An asparagine in a loop near the target's N-terminus sat among the helices of a 69-residue minibinder, offering both its side chain and its backbone for hydrogen bonds. The target was a rhodanese domain-containing protein from Pseudoalteromonas. All structures and outcomes here were computed rather than measured, and real binding may differ.

Target sequence: MLTSPQDILKTVRPNQRCISAQQAKAEIATNQGLLIDVREPQEHQEKAAPGAMNIPRGVLEFQLPNLEKDPSRPLYLHCAAGGRAVFAAEQLTRIGYQNVSVITCKAEEVCQVFA

Starting binder sequence: SYNPLAMRNAMRRLTIILMEGSGSPGAAREVRRLIRRARRLIKKIKNPNQKAFRQQRLAENIEEFEAEQ

A model of the two together, with the target as the first chain:
Amino acid sequence: MLTSPQDILKTVRPNQRCISAQQAKAEIATNQGLLIDVREPQEHQEKAAPGAMNIPRGVLEFQLPNLEKDPSRPLYLHCAAGGRAVFAAEQLTRIGYQNVSVITCKAEEVCQVFA
Amino acid sequence: SYNPLAMRNAMRRLTIILMEGSGSPGAAREVRRLIRRARRLIKKIKNPNQKAFRQQRLAENIEEFEAEQ
């Protein structure tokens, strides 16, 4: 029997720091955090928030530690609708990143806010 | 130093027990243990936004726990 994504998210989402795109933008303006788009490259190529680094969820935990070695660096993850970013944030926490936040807005709003 | 994996594990376990019900004496004891552990871990958080988030989530969990007692 497979566990549904909805059942998994019941215990994962409440324990991720989930914020709006507006709050993330305000924080990045002061703390120099990284905005990371965990969607697939084609999604990013079609429409992307300015300044966002695209690292697909499927390779995030393999690639990000080579690019950002400071576990205290503020990280702000977004995807299309929030689900992929929540799972990605959980994996980054397991690796040792201490300051991970999820932007729960849809990608269209993230793009709009960061424009 | 702050251990984000330990924090994640404590908070996730706390969430699961509260969703399943914390009325039994065994579940209530485990919740109290996890609350104490979470408080110790939160003290080590240096980033104020992350600390505030964890404090708020823990306070909400404590409130839910007390309502079940």

That asparagine was Asn15. The binder's first helix ran past it and target Thr11, and also reached a second target segment, from Glu90 to Gln98. The third helix met the target loop from Pro14 to Arg17, along with Asn99 and Val100. Each mutant was built from, and compared with, the best binder so far, called the working design.

The first mutation, p.Pro4Met, replaced a proline early in helix 1 that rested against target Gly96, Tyr97 and Gln98. With it, the binder was predicted to rank below the starting design. Methionine kept only Gln98, and binder Tyr2 and Arg8 lost touch with target Gln98 and Thr93, respectively. The compact ring probably fitted this loop better than a long, flexible chain.

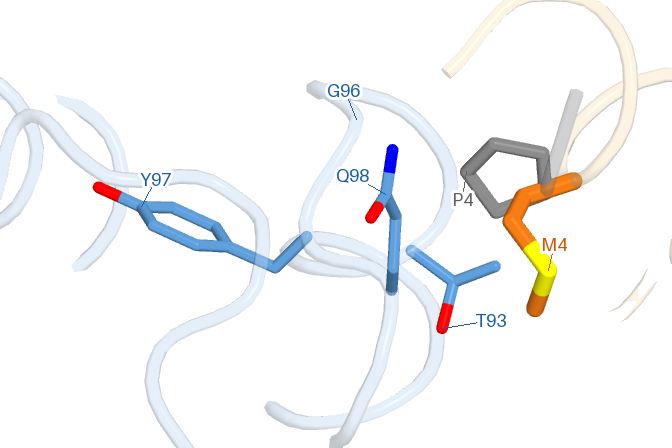
The p.Pro4Met site beside target Thr93, Gly96, Tyr97 and Gln98, with the old side chain gray, the new one orange and target residues blue. In every panel, a dashed line is a polar contact in that particular model; the text counts only contacts that most of the models share.

In the binder's N-terminal loop, p.Tyr2Leu changed a tyrosine that lay against target Gln98. Modelled binding deteriorated, and tyrosine stayed. Leucine only grazed Gln98, suggesting that a broad ring covered the glutamine better than a shorter, branched side chain could.

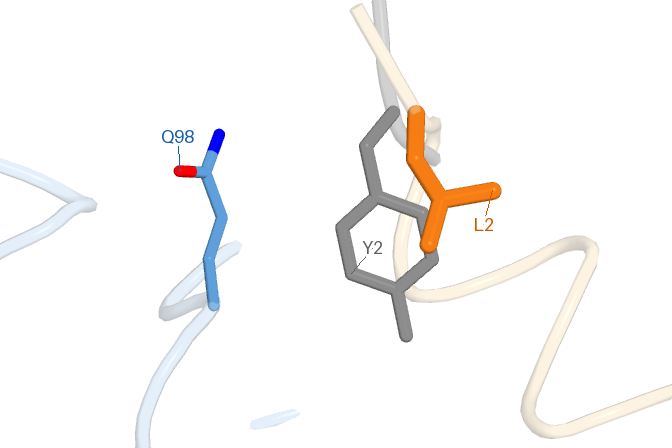
The p.Tyr2Leu mutation next to target Gln98.

The mutation p.Asn47Phe altered a loop residue just before helix 3 that made glancing contact with target Asn99. The substitution sharply reduced predicted affinity and was discarded. No reliable bound arrangement emerged. So faint an original contact did not explain the loss, though a bulky ring may have disturbed the binder's loop.

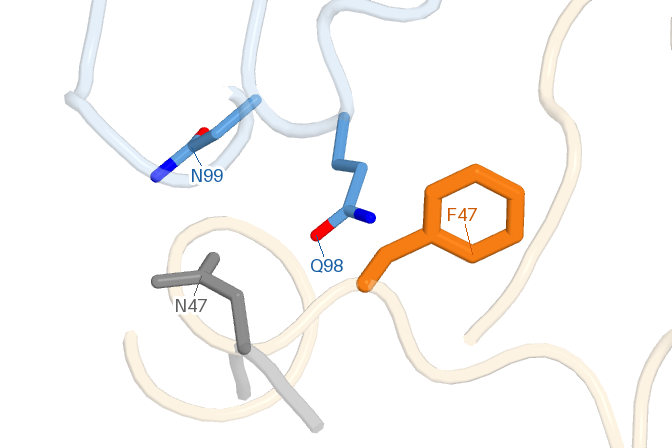
The p.Asn47Phe mutant laid onto the earlier pose, near target Gln98 and Asn99.

In helix 1, p.Arg8His replaced an arginine that formed a salt bridge with target Glu90 and leaned on Thr93. The model suggested higher affinity than before, and this mutant became the working design. Histidine hydrogen-bonded to Glu90 and settled against both Glu90 and Arg94. A shorter, largely neutral side chain may have satisfied the glutamate without bringing positive charge near the target's arginine.

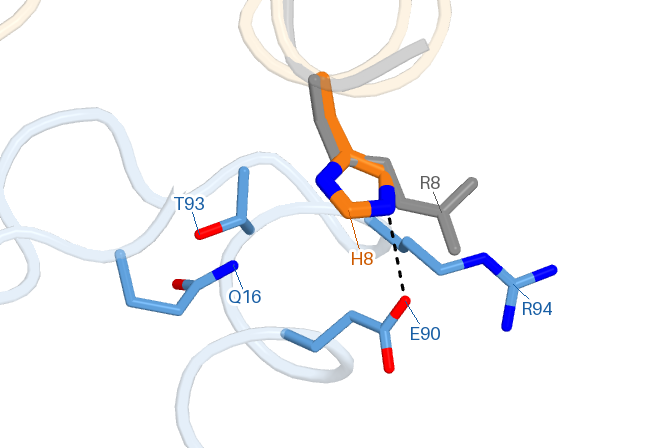
The p.Arg8His mutation among target Gln16, Glu90, Thr93 and Arg94.

The next mutant combined p.Arg54Tyr and p.Gln55Arg in helix 3. Arg54 had donated a hydrogen bond to the backbone of target Asn15, while Gln55 had no lasting partner on the target. With both mutations, the binder was expected to rank far below the working design, and it could not be placed with confidence. Losing the backbone bond was a plausible cause, but the pair did not separate the two effects.

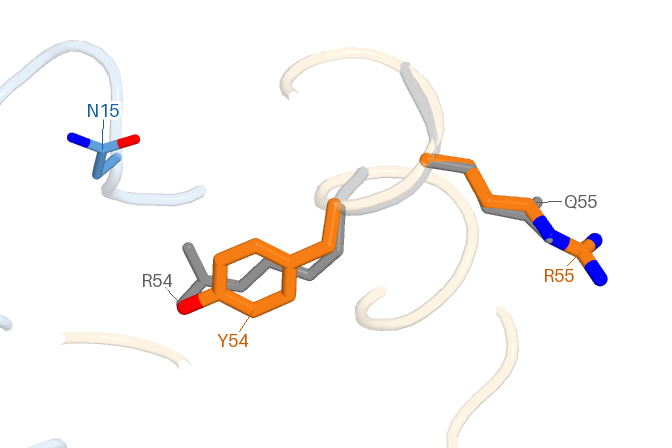
The p.Arg54Tyr and p.Gln55Arg mutations overlaid on the earlier pose, with target Asn15.

Another pair, p.His8Arg and p.Lys44Arg, changed the histidine lying against target Glu90 and Arg94 and a helix 2 lysine with no regular target contact. Computed binding deteriorated, so neither was kept. Arg8 regained its salt bridge to Glu90 and its contact with Thr93, while Arg44 stayed out of the interface. This agreed with the earlier comparison at position 8: a salt bridge was not automatically worth more than a snug hydrogen bond.

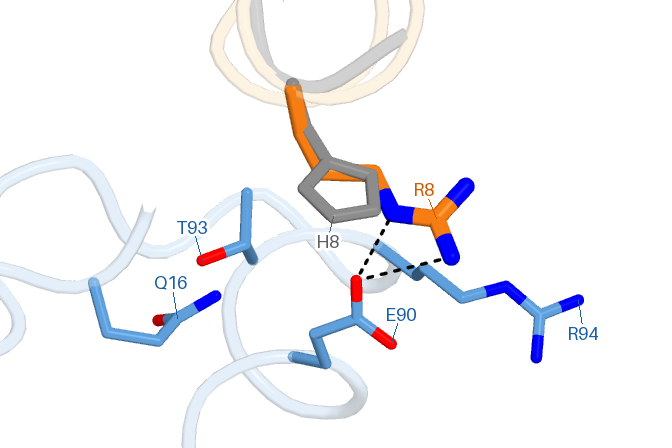
The p.His8Arg mutation with target Gln16, Glu90, Thr93 and Arg94.

Early in helix 3, p.Asn49Asp put a negative charge on a residue that touched target Arg17. The substitution enhanced predicted affinity and joined His8 in the working design. Aspartate still lay against Arg17, and attraction to that positive side chain may have outweighed repulsion from nearby target Glu27, although no salt bridge appeared. Elsewhere, binder Met11 gained packing against Asn15 and binder Arg12 against Thr11 and Val12, while His8 lost its contact with target Arg94.

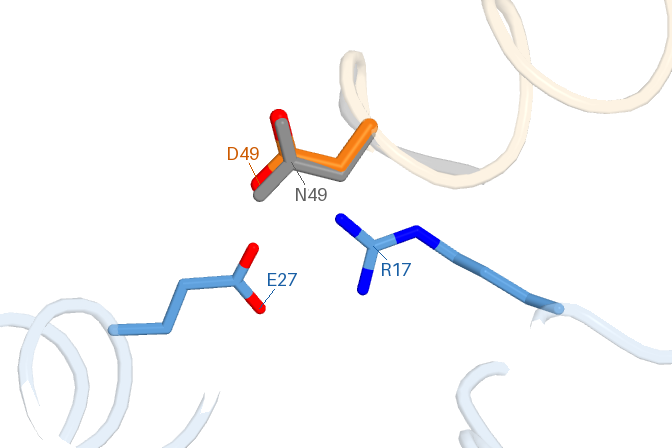
The p.Asn49Asp mutation near target Arg17 and Glu27.

The mutation p.Met11Leu exchanged the helix 1 methionine resting on target Asn15 for a branched hydrophobic residue. The model left affinity about where it was, and methionine was retained. Leucine covered Asn15 too, so either side chain seemed adequate. Binder Gln50 gained a hydrogen bond to target Ser101 while binder Arg54 lost its bond to the Asn15 backbone, changes that may have offset each other.

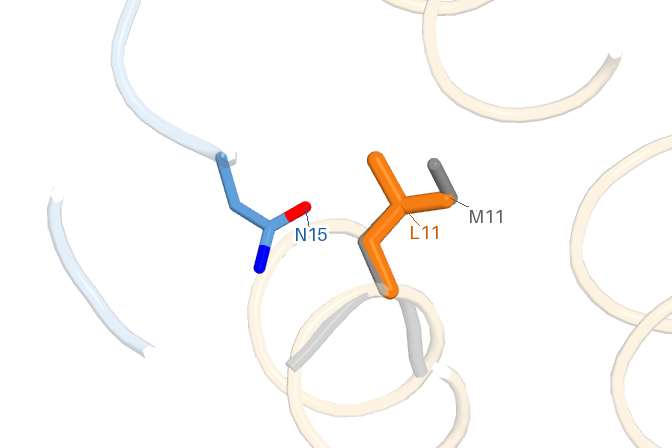
The p.Met11Leu mutation beside target Asn15.

In helix 3, p.Gln50Phe replaced a glutamine that lay against target Asn99 and hydrogen-bonded to both that residue and the backbone of Val100. With phenylalanine, the binder was predicted to rank below the working design. The ring touched target Arg17 and Asn99 but could form neither bond, and binder Asp49 lost its contact with Arg17. The new packing apparently did not repay the lost polar interactions.

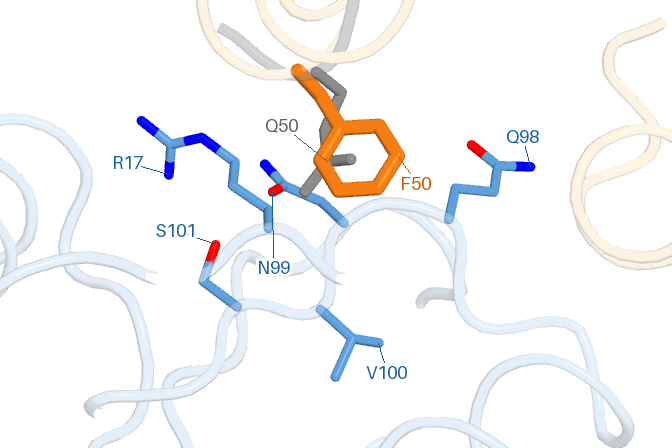
The p.Gln50Phe mutation with target Arg17, Gln98, Asn99, Val100 and Ser101.

One mutant carried both p.Arg12Met and p.Asn61Leu. Binder Arg12 by then hydrogen-bonded to target Thr11, lay against Thr11 and Val12, and formed a salt bridge with Glu90; binder Asn61 had no consistent target contact. Predicted binding improved, and both mutations entered the working design. Met12 nestled against Thr11, Val12 and Asn15, while Leu61 remained outside the interface. Binder His8 picked up target Thr93, and binder Met19 moved from target Lys10 to Thr11. A flexible nonpolar chain may have suited this patch, and leucine may have steadied helix 3, but neither mutation was tested alone.

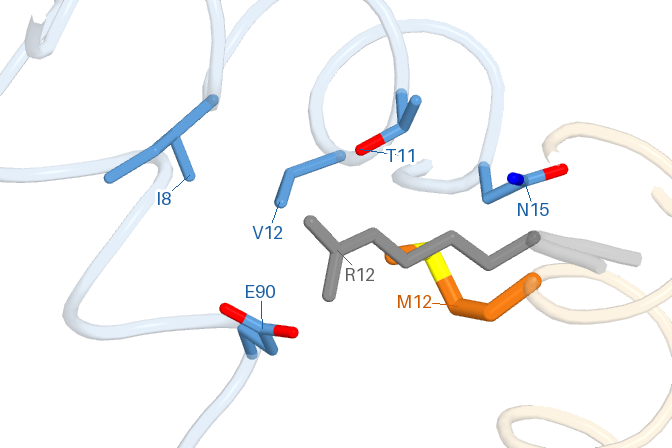
The p.Arg12Met mutation among target Ile8, Thr11, Val12, Asn15 and Glu90.

The mutation p.Pro4Thr returned to the proline seated against target Gly96, Tyr97 and Gln98. It was about neutral for computed affinity and was not carried forward. Threonine touched target Thr93, Gly96 and Gln98 and hydrogen-bonded to the Thr93 backbone, while binder His8 traded Thr93 for Arg94. Small size and an added bond probably let threonine stand in for proline where methionine had not.

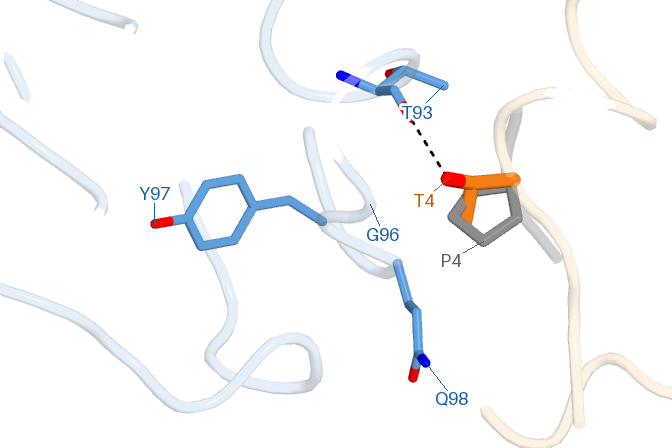
The p.Pro4Thr mutation beside target Thr93, Gly96, Tyr97 and Gln98.

The same proline changed in a mutant pairing p.Pro4Gln with p.Arg57Met. Binder Arg57, in helix 3, had rested on target Pro14 and hydrogen-bonded to Asn15. The model suggested far lower affinity than before and gave no dependable picture of the complex. Glutamine may have been too long for position 4, and methionine lacked arginine's hydrogen-bond donors, but the blame could not be divided.

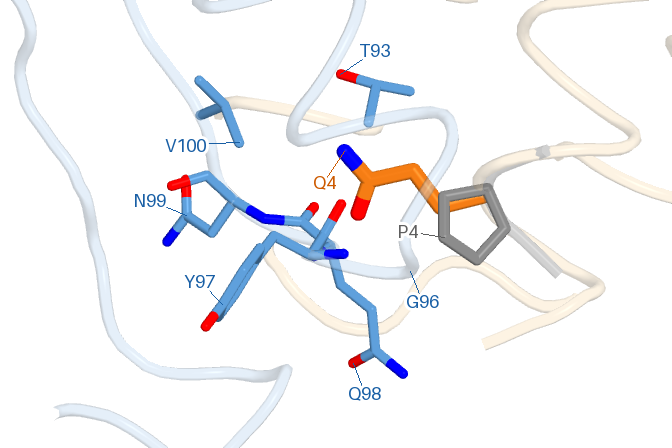
The p.Pro4Gln mutation laid onto the earlier pose, with target Thr93 and Gly96 through Val100.

Near the end of helix 1, p.Glu20Arg reversed the charge of a residue that had no stable contact with the target. The resulting binder was expected to rank alongside the working design, which kept glutamate. Arginine found no partner either, so the position probably lay too far from the target for its charge to matter.

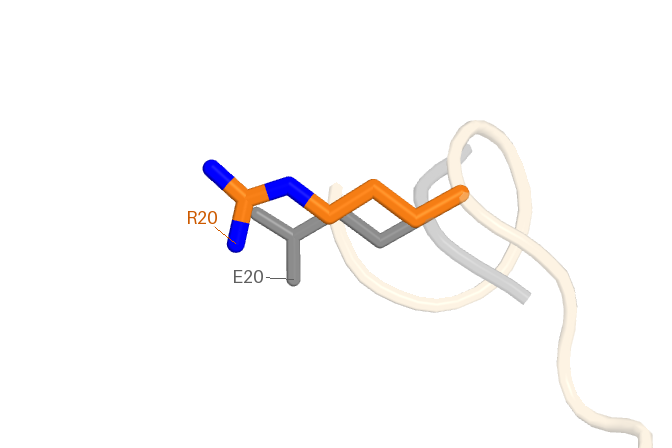
The p.Glu20Arg site, with no target residue close enough to be drawn.

The mutation p.Asn47Ser revisited the loop residue that brushed target Asn99. Modelled binding remained comparable, and asparagine stayed. Serine touched Asn99 just as lightly, and binder Gln50 added a hydrogen bond to target Ser101. Taken with the phenylalanine result, this suggested that the loop accommodated small polar residues more readily than a large hydrophobic one.

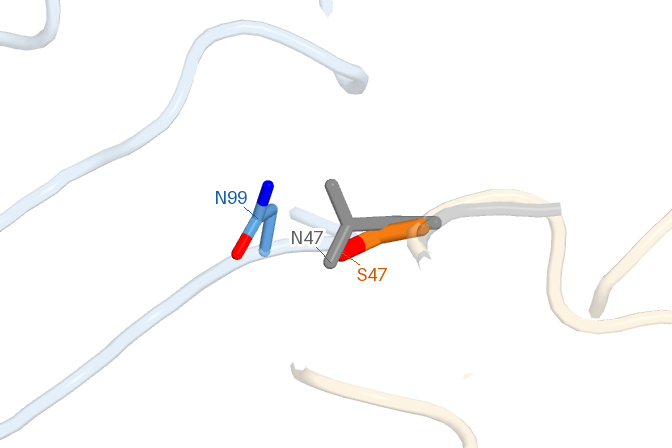
The p.Asn47Ser mutation next to target Asn99.

On its own, p.Arg54Ile replaced the arginine bonded to the backbone of target Asn15. The substitution greatly reduced predicted affinity, leaving no trustworthy placement of the binder. Isoleucine's side chain could not donate that hydrogen bond. Yet the Leu11 mutant had lost the same bond at no clear cost, so arginine's length or charge, or the poorer fit of a beta-branched residue in a helix, may also have mattered.

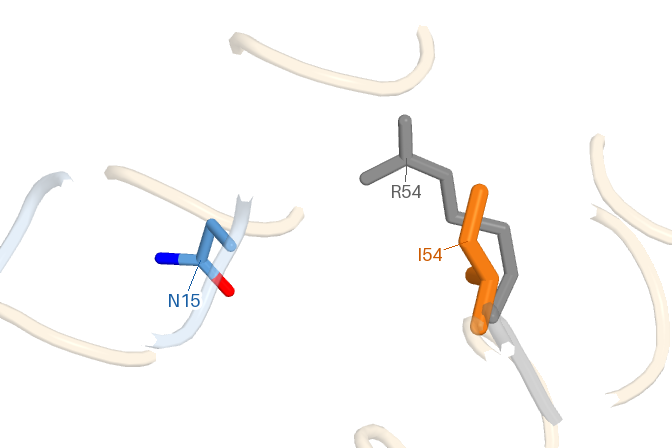
The p.Arg54Ile mutant overlaid on the earlier pose, beside target Asn15.

The mutations p.Tyr2Phe and p.His8Tyr came together. Binder Tyr2 had covered target Gln98, and His8 had hydrogen-bonded to target Glu90 while touching it and Thr93. The model put affinity far lower than before. The binder shifted: Phe2 had no persistent contact, and Tyr8 only skimmed target Asn15. Binder Asn3 found the target backbone at Thr93 and Arg94, but Pro4 lost target Gly96 and Gln98, and binder Leu5 slid from Arg94 to Gln98. The larger ring at position 8 may have forced the move, though the missing hydroxyl at position 2 could have contributed.

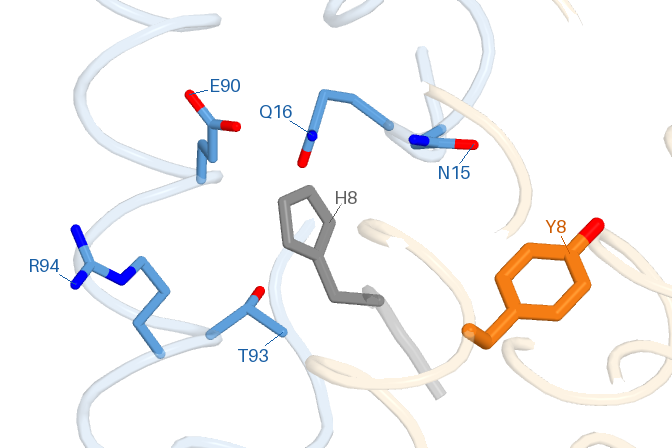
The p.His8Tyr mutation with target Asn15, Gln16, Glu90, Thr93 and Arg94.

In helix 3, p.Arg57Trp replaced the arginine that lay on target Pro14 and hydrogen-bonded to Asn15. With tryptophan, the binder was predicted to rank far below the working design, and its position on the target was uncertain. The rigid, bulky indole probably could not reproduce arginine's reach and bonding geometry, a reading consistent with the earlier mutant containing Met57.

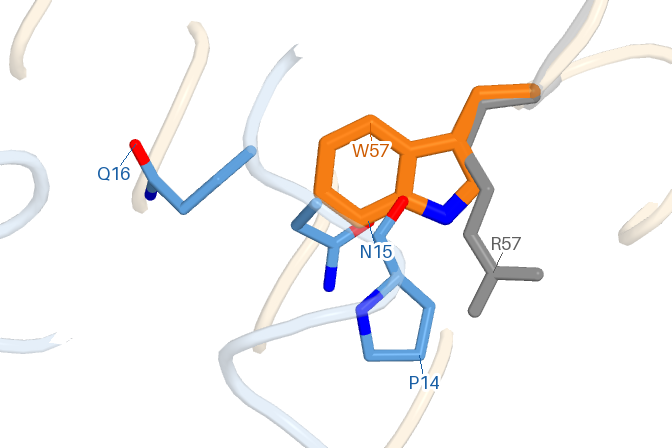
The p.Arg57Trp mutant laid onto the earlier pose, with target Pro14, Asn15 and Gln16.

The best design overall carried p.Arg8His, p.Arg12Met, p.Asn49Asp and p.Asn61Leu. It was predicted to bind far better than the starting design, with a confidently modelled interface.

Final binder sequence: SYNPLAMHNAMMRLTIILMEGSGSPGAAREVRRLIRRARRLIKKIKNPDQKAFRQQRLAELIEEFEAEQ

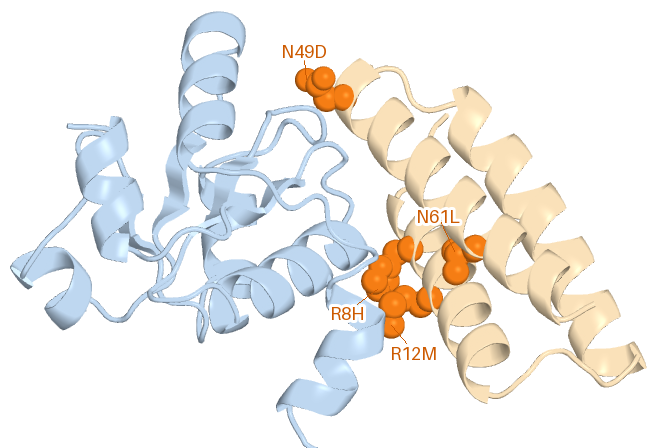
The whole final complex, with the target pale blue, the binder pale orange and side chains that differ from the start as orange spheres.

Around target Asn15, the predictions favored arginines at binder positions 54 and 57, long donors able to reach the loop, beside the untested Phe53. They also preferred Asp49 next to target Arg17 and a hydrogen-bonding Gln50 facing Asn99 and Val100. Toward the binder's N-terminus, they favored tyrosine at position 2 over target Gln98, a compact proline or threonine at position 4, and histidine rather than arginine at position 8 against target Glu90. Methionine or leucine served at position 11, and nonpolar Met12 against target Thr11 and Val12 was favored together with Leu61. The predictions argued against a long chain at position 4, phenylalanine at 47 or 50, and hydrophobic or aromatic replacements for Arg54 and Arg57. On this largely polar site, side chains of matching size and hydrogen-bonding ability fared better in the models than added aromatic bulk.